The target is the UPF0178 protein BAV3236 from Bordetella avium.

Target sequence: MHIWVDADACPAVIKDILFRAAQRWQIPLTLVANQMLRTPPSALIRAVQVPRGFDVADAHIATHAVAGDLVITADIPLAADVLAKGALALNPRGERYSPDTIRERLSLRDMMEELRASGVDTGGPAAFSQADRKAFANQLDALLARQAAQASRP

Starting minibinder: MSKEEREFKEELRENGKVFISDREVYIYDEEEGAYYSYKQLAEGIFEAIWLYTEEEAVAFYEETTQ

Computed backbone of the complex, before any changes:
Amino acid sequence: MHIWVDADACPAVIKDILFRAAQRWQIPLTLVANQMLRTPPSALIRAVQVPRGFDVADAHIATHAVAGDLVITADIPLAADVLAKGALALNPRGERYSPDTIRERLSLRDMMEELRASGVDTGGPAAFSQADRKAFANQLDALLARQAAQASRP
Amino acid sequence: MSKEEREFKEELRENGKVFISDREVYIYDEEEGAYYSYKQLAEGIFEAIWLYTEEEAVAFYEETTQ
Repeated sequence: MHIWVDADACPAVIKDILFRAAQRWQIPLTLVANQMLRTPPSALIRAVQVPRGFDVADAHIATHAVAGDLVITADIPLAADVLAKGALALNPRGERYSPDTIRERLSLRDMMEELRASGVDTGGPAAFSQADRKAFANQLDALLARQAAQASRP
Repeated sequence: MSKEEREFKEELRENGKVFISDREVYIYDEEEGAYYSYKQLAEGIFEAIWLYTEEEAVAFYEETTQ
């Protein structure tokens, strides 16, 4: 398993949780962003800087993630792409994306964009909360513990 | 301790950097007090691995060249 992080929109507290989890479970982790990010000193943790541009970081992750990897992203199209490859996808607010529901999520996103383009006020996302942090930590721990149990089978 | 590994360590100490190729370098960052490996993956795409100590940098070099 390799953890890929869409880090341009990832809260700092979520990155800290991911760094600790990668070290605890000995899982390689790569942050992808349009800036060179500083990371904790660890051979497991890498920072990748890509050129500025819409979807450049997403394209890098979508190209390199393989089946069994975990992708951390708030971007629904990226989540859909990596799920189609057999990877796992987790939102920074603790929502695990599902192959069964991702098409519905895409359709809703597209409808909301059409409404905003027509001048309808759809509201912004809620502020990132301690409940979101806790939800993310719990979902991440459950995912990684499950993968570690499967990897330890003879 | 290979001869190449000893030379890598000595050059890193003396110069604060070792070029592995035209696309890969190990660097000591004096402001952070830490070592890192810096590599160009493709045009405009760069990878960094932060390594805290000289021992970690040498160990990572050994793993990637062996």

All structures here are predicted, and every effect on binding is judged from the modelled interface rather than measured.

## Variant 1: position 51

Valine in place of the binder's Leu51 ranks worse. Leucine, on strand 4, rests against target Ala43, whereas with valine the binder cannot be placed reliably. The shorter side chain may reach Ala43 less well. The starting design remains the parent, the best design so far and the basis for the next swap.

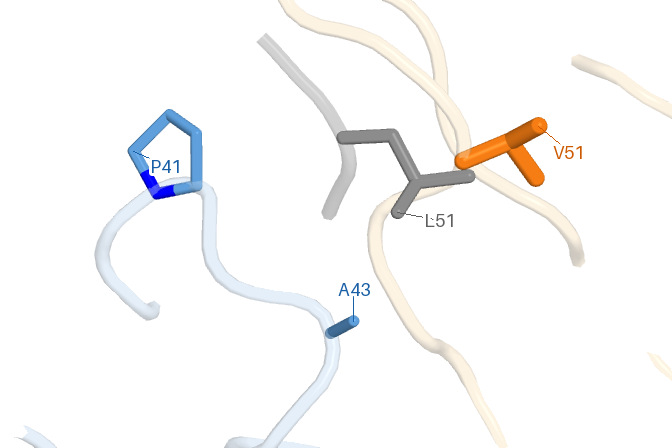
Valine (orange) in place of Leu51 (gray), with target Pro41 and Ala43 (blue). In every panel, a dashed line is a polar contact in that particular model; the discussion ignores those that don't recur across predictions.

## Variant 2: position 34

Tryptophan in place of Ala34 is expected to enhance affinity. Alanine, on strand 3, makes no lasting contact, but the indole reaches target Pro41. Aromatic rings pack well against proline, which may outweigh the loss of salt bridges from binder Glu32 to target Arg38 and binder Glu47 to target Arg46. This variant becomes the parent.

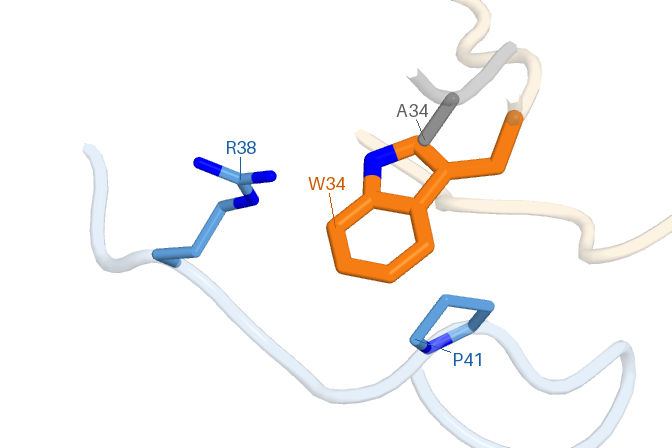
Tryptophan in place of Ala34, with target Arg38 and Pro41.

## Variant 3: position 48

Methionine in place of Ala48 is a predicted loss. This strand 4 alanine touches target Met36 and forms a backbone hydrogen bond with target Ala47. With methionine the docking is too uncertain to show a cause, and alanine stays.

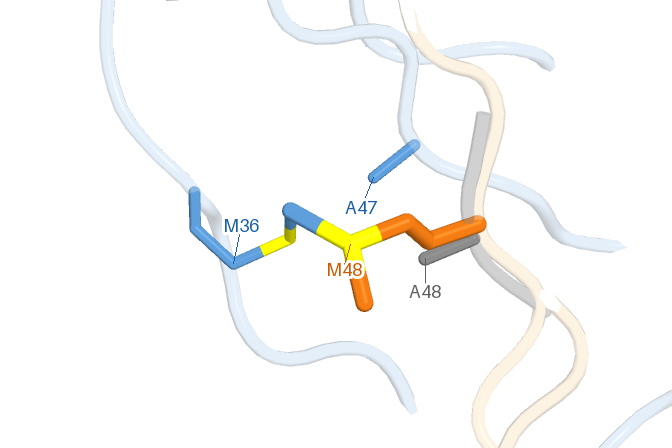
Methionine in place of Ala48, with target Met36 and Ala47.

## Variant 4: position 50

Lysine in place of Trp50 is expected to reduce affinity sharply. From strand 4, tryptophan covers target Met36, Arg38, Thr39 and Pro41, and its backbone bonds to target Ser42. Lysine yields no dependable complex, plausibly because it removes that broad surface and brings positive charge near Arg38. The parent stands.

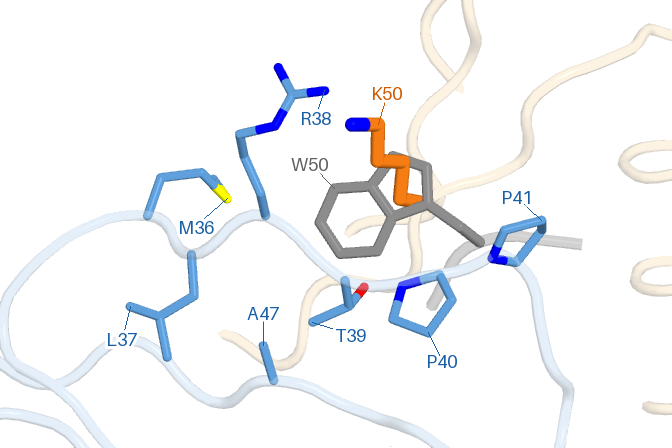
Lysine in place of Trp50, with target Met36 through Pro41 and Ala47.

## Variant 5: position 52

Alanine in place of Tyr52 ranks slightly better. The loop tyrosine lies against target Pro41, which alanine only grazes, while binder Glu47 regains its salt bridge to target Arg46. That charge pair may account for the small gain. Ala52 joins Trp34 in the parent.

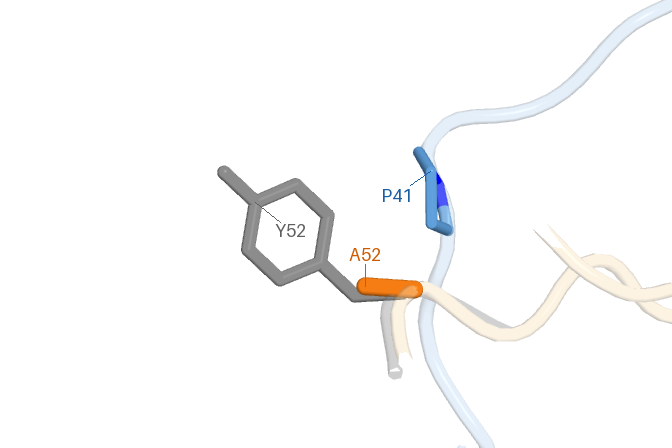
Alanine in place of Tyr52, with target Pro41.

## Variant 6: positions 44, 46, 50 and 51

Phenylalanine in place of Gly44, methionine in place of both Phe46 and Leu51, and isoleucine in place of Trp50 give a large predicted loss. In the parent, Phe46 pairs its backbone with target Gln49, and Trp50 and Leu51 cover the target loop. The variant finds no convincing placement and is dropped. Losing the indole is a plausible cause, but no swap is isolated.

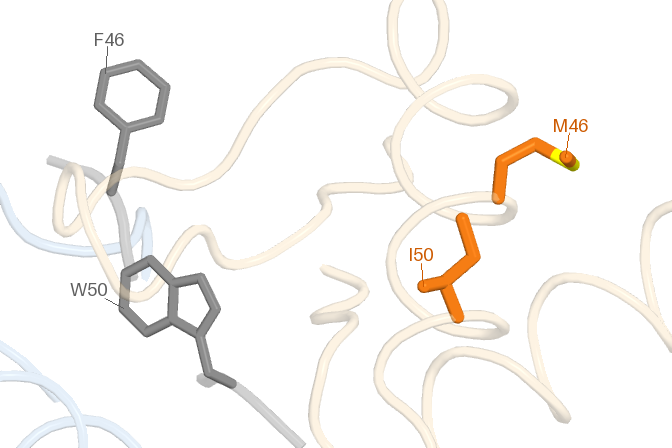
Isoleucine in place of Trp50 and methionine in place of Phe46, with the parent overlaid on the new pose and no target residue near enough to draw.

## Variant 7: positions 48, 51, 57 and 65

Glycine in place of Ala48, phenylalanine in place of Leu51, valine in place of Ala57 and serine in place of Thr65 together rank far worse. The first two positions meet target Met36 and Ala43 in the parent, while the others, on helix 2, have no regular partner. The new complex is too uncertain to assign blame, and nothing is kept.

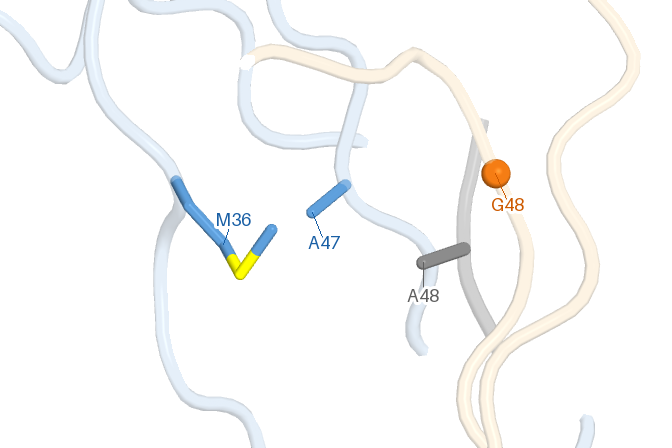
Glycine in place of Ala48, with target Met36 and Ala47.

## Variant 8: positions 34, 44, 51 and 52

Aspartate in place of Trp34, threonine in place of Gly44, isoleucine in place of Leu51 and tryptophan in place of Ala52 are expected to hurt badly. The parent's Trp34 lies against target Arg38 and Pro41, and its Leu51 against Ala43. Disturbing both patches may explain why the variant has no well-defined docking. The parent is unchanged.

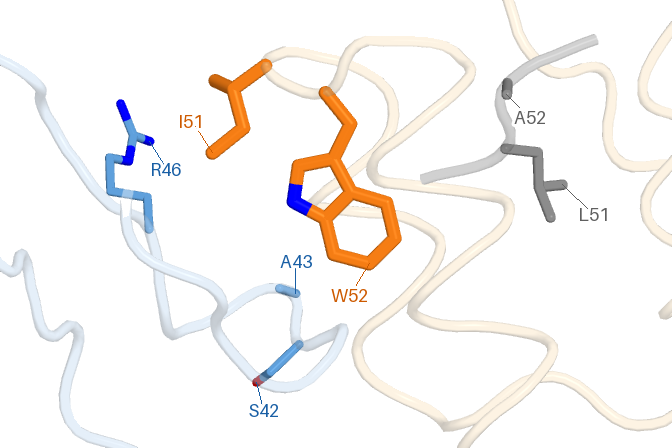
Isoleucine in place of Leu51 and tryptophan in place of Ala52, with the parent overlaid on the new pose beside target Ser42, Ala43 and Arg46.

## Variant 9: position 48

Methionine in place of Ala48, now in the parent carrying Ala52, ranks worse. It keeps alanine's contacts with target Met36 and Ala47, but binder Trp50 gives up target Met36 and Thr39 for Leu37. That shift may cost more than is gained as binder Glu32 and Ala52 settle against target Arg38 and Pro41. The swap is set aside.

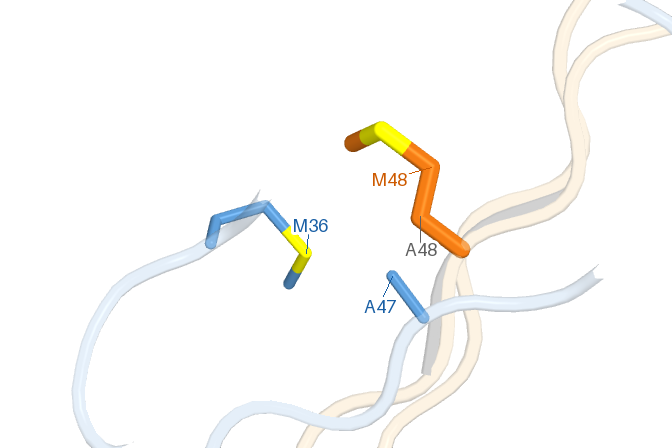
Methionine in place of Ala48, with target Met36 and Ala47.

## Variant 10: positions 45, 47, 50 and 52

Serine in place of Ile45, aspartate in place of Glu47, tyrosine in place of Trp50 and tryptophan in place of Ala52 are expected to reduce affinity greatly. In the parent, Ile45 meets target Val50, and Glu47 lies along target Val48 and Arg46, pairing with the arginine's charge. Shrinking three strand 4 side chains may be why no trustworthy complex emerges. The variant is discarded.

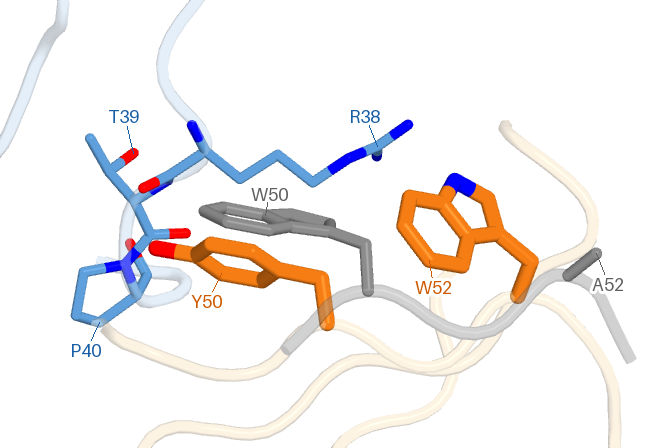
Tyrosine in place of Trp50 and tryptophan in place of Ala52, with the parent overlaid on the new pose beside target Arg38, Thr39 and Pro40.

## Variant 11: positions 38, 44, 46 and 52

Methionine in place of Tyr38, threonine in place of Gly44, asparagine in place of Phe46 and tyrosine in place of Ala52 rank far worse. The parent's Gly44 skims target Gln49, Val50 and Pro51, beside the backbone bond from Phe46 to target Gln49. Glycine permits turns that other residues resist, so this loop may be strained, though the variant's doubtful placement leaves that open. The parent stays.

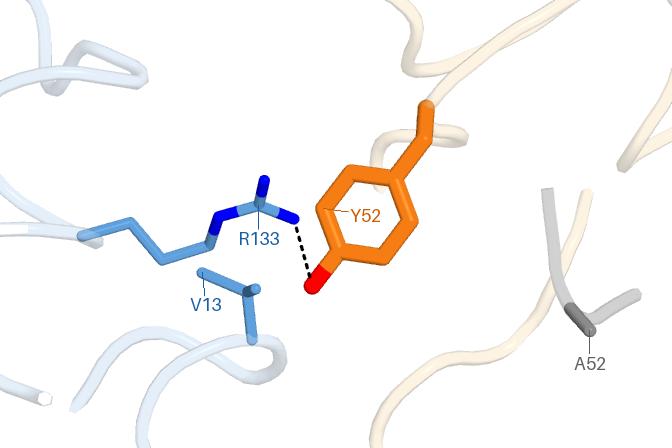
Tyrosine in place of Ala52, with the parent overlaid on the new pose beside target Val13 and Arg133.

## Variant 12: positions 22, 34, 48 and 51

Glutamate in place of Asp22, alanine in place of Trp34, glycine in place of Ala48 and phenylalanine in place of Leu51 leave the ranking about level. Position 34 loses target Arg38 and Pro41, position 48 loses target Met36, and phenylalanine still reaches target Ala43. Binder Glu32, Ala52 and Tyr38 take up those lost partners, respectively, and may compensate. No swap carries forward.

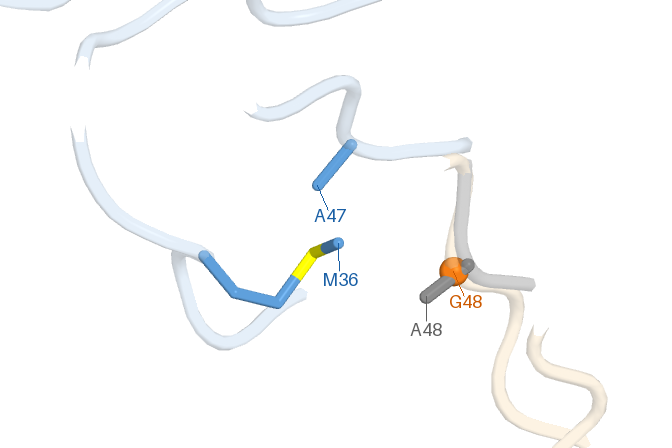
Glycine in place of Ala48, with target Met36 and Ala47.

## Variant 13: position 10

Arginine in place of Glu10 is predicted to be roughly neutral. Neither residue engages the target from helix 1. Binder Trp34 loses target Arg38 and binder Trp50 loses target Thr39, apparently at little cost. The parent keeps glutamate.

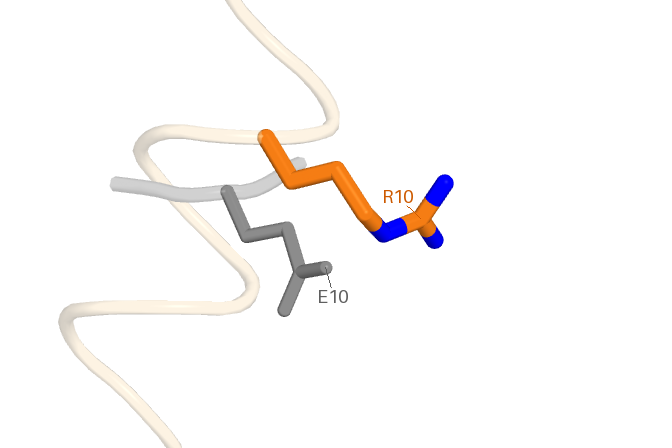
Arginine in place of Glu10, with no target residue near enough to draw.

## Variant 14: position 48

Tryptophan in place of Ala48 ranks about the same. It preserves the contacts with target Met36 and Ala47 and adds Gln49, while binder Asp29 gains a salt bridge to target Arg38. However, binder Trp34 leaves Arg38 and binder Ile45 leaves target Val50, so gains and losses may cancel. The parent is retained.

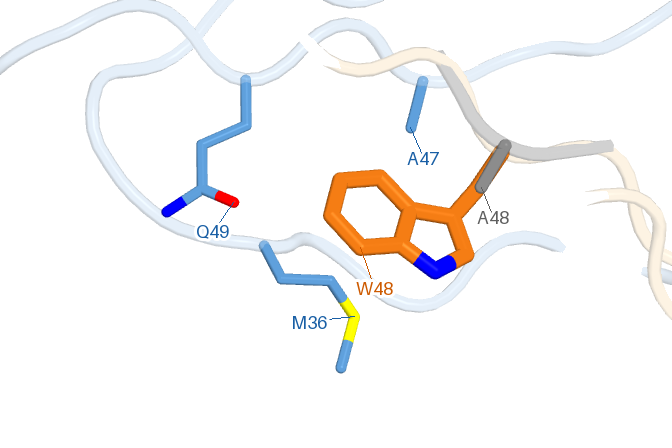
Tryptophan in place of Ala48, with target Met36, Ala47 and Gln49.

## Variant 15: positions 23, 36, 38 and 48

Asparagine in place of Arg23, phenylalanine in place of Tyr36, leucine in place of Tyr38 and methionine in place of Ala48 bring a large predicted gain. Binder positions 23 and 36 have no consistent target partner, position 38 still brushes target Met36, and Met48 keeps alanine's contacts. Binder Glu32, Ala52 and Phe60 gain packing against target Arg38, Pro41 and Ala43, respectively, while Trp50 loses target Met36 and Thr39.

Methionine alone ranks worse, so its setting seems to matter. The less polar Phe36 and Leu38 on strand 3 may accommodate it better, but no single swap can take the credit. All four enter the parent.

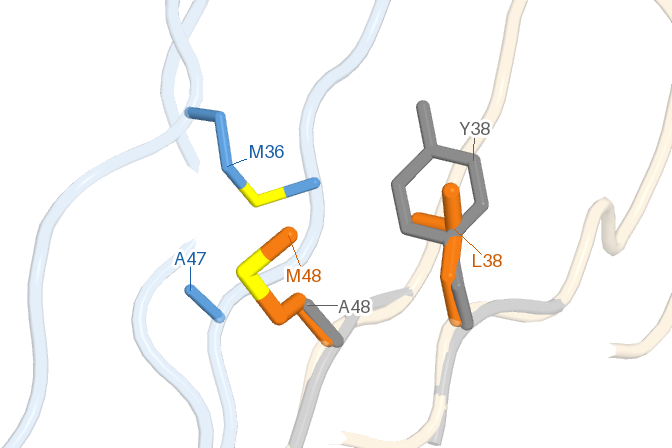
Methionine in place of Ala48 and leucine in place of Tyr38, with target Met36 and Ala47.

## Variant 16: position 48

Threonine in place of Met48 is expected to hurt greatly. The backbone bond to target Ala47 survives, but packing against target Met36 disappears. In this parent, a short polar side chain probably cannot fill the nonpolar space that methionine occupies. Met48 stays.

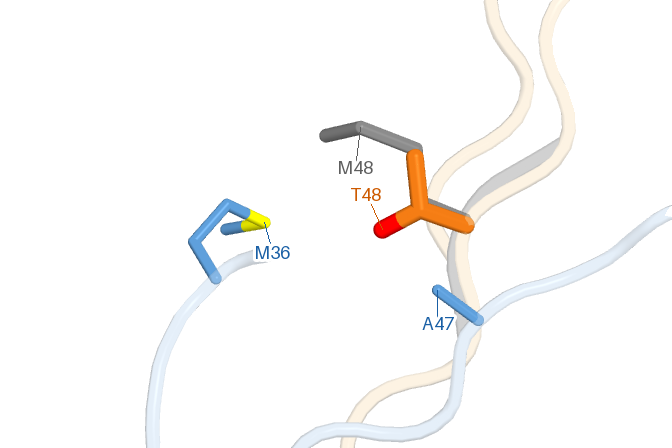
Threonine in place of Met48, with target Met36 and Ala47.

## What the target wants

The best design is variant 15, which ranks far better than the start and carries Asn23, Trp34, Phe36, Leu38, Met48 and Ala52.

Final sequence: MSKEEREFKEELRENGKVFISDNEVYIYDEEEGWYFSLKQLAEGIFEMIWLATEEEAVAFYEETTQ

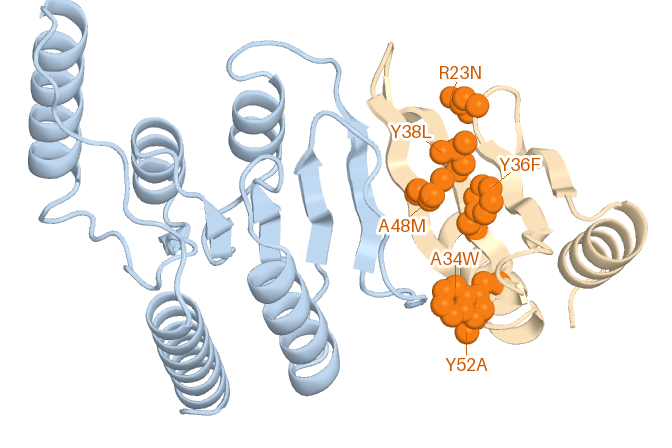
The final complex, with the target pale blue, the binder pale orange and side chains that differ from the start as orange spheres.

The predictions favor an interface built on binder strand 4, with backbone hydrogen bonds from Phe46, Met48 and Trp50 to target Gln49, Ala47 and Ser42. Nonpolar side chains support this pairing: binder Ile45 meets target Val50, Ile49 meets target Arg46, and Leu51 and Phe60 meet target Ala43. The acidic binder residues Glu32 and Glu47 complement target Arg38 and Arg46.

Around target Pro41, the models favor tryptophans at binder positions 50 and 34, though the loss of Trp34 can be offset, and slightly prefer alanine to tyrosine at 52. Against target Met36, methionine at 48 is favored only alongside its companion swaps. The predictions argue against lysine at 50, valine at 51 and threonine at 48. Every variant that replaces Trp50 or Gly44 ranks far worse, although Gly44 is never changed alone.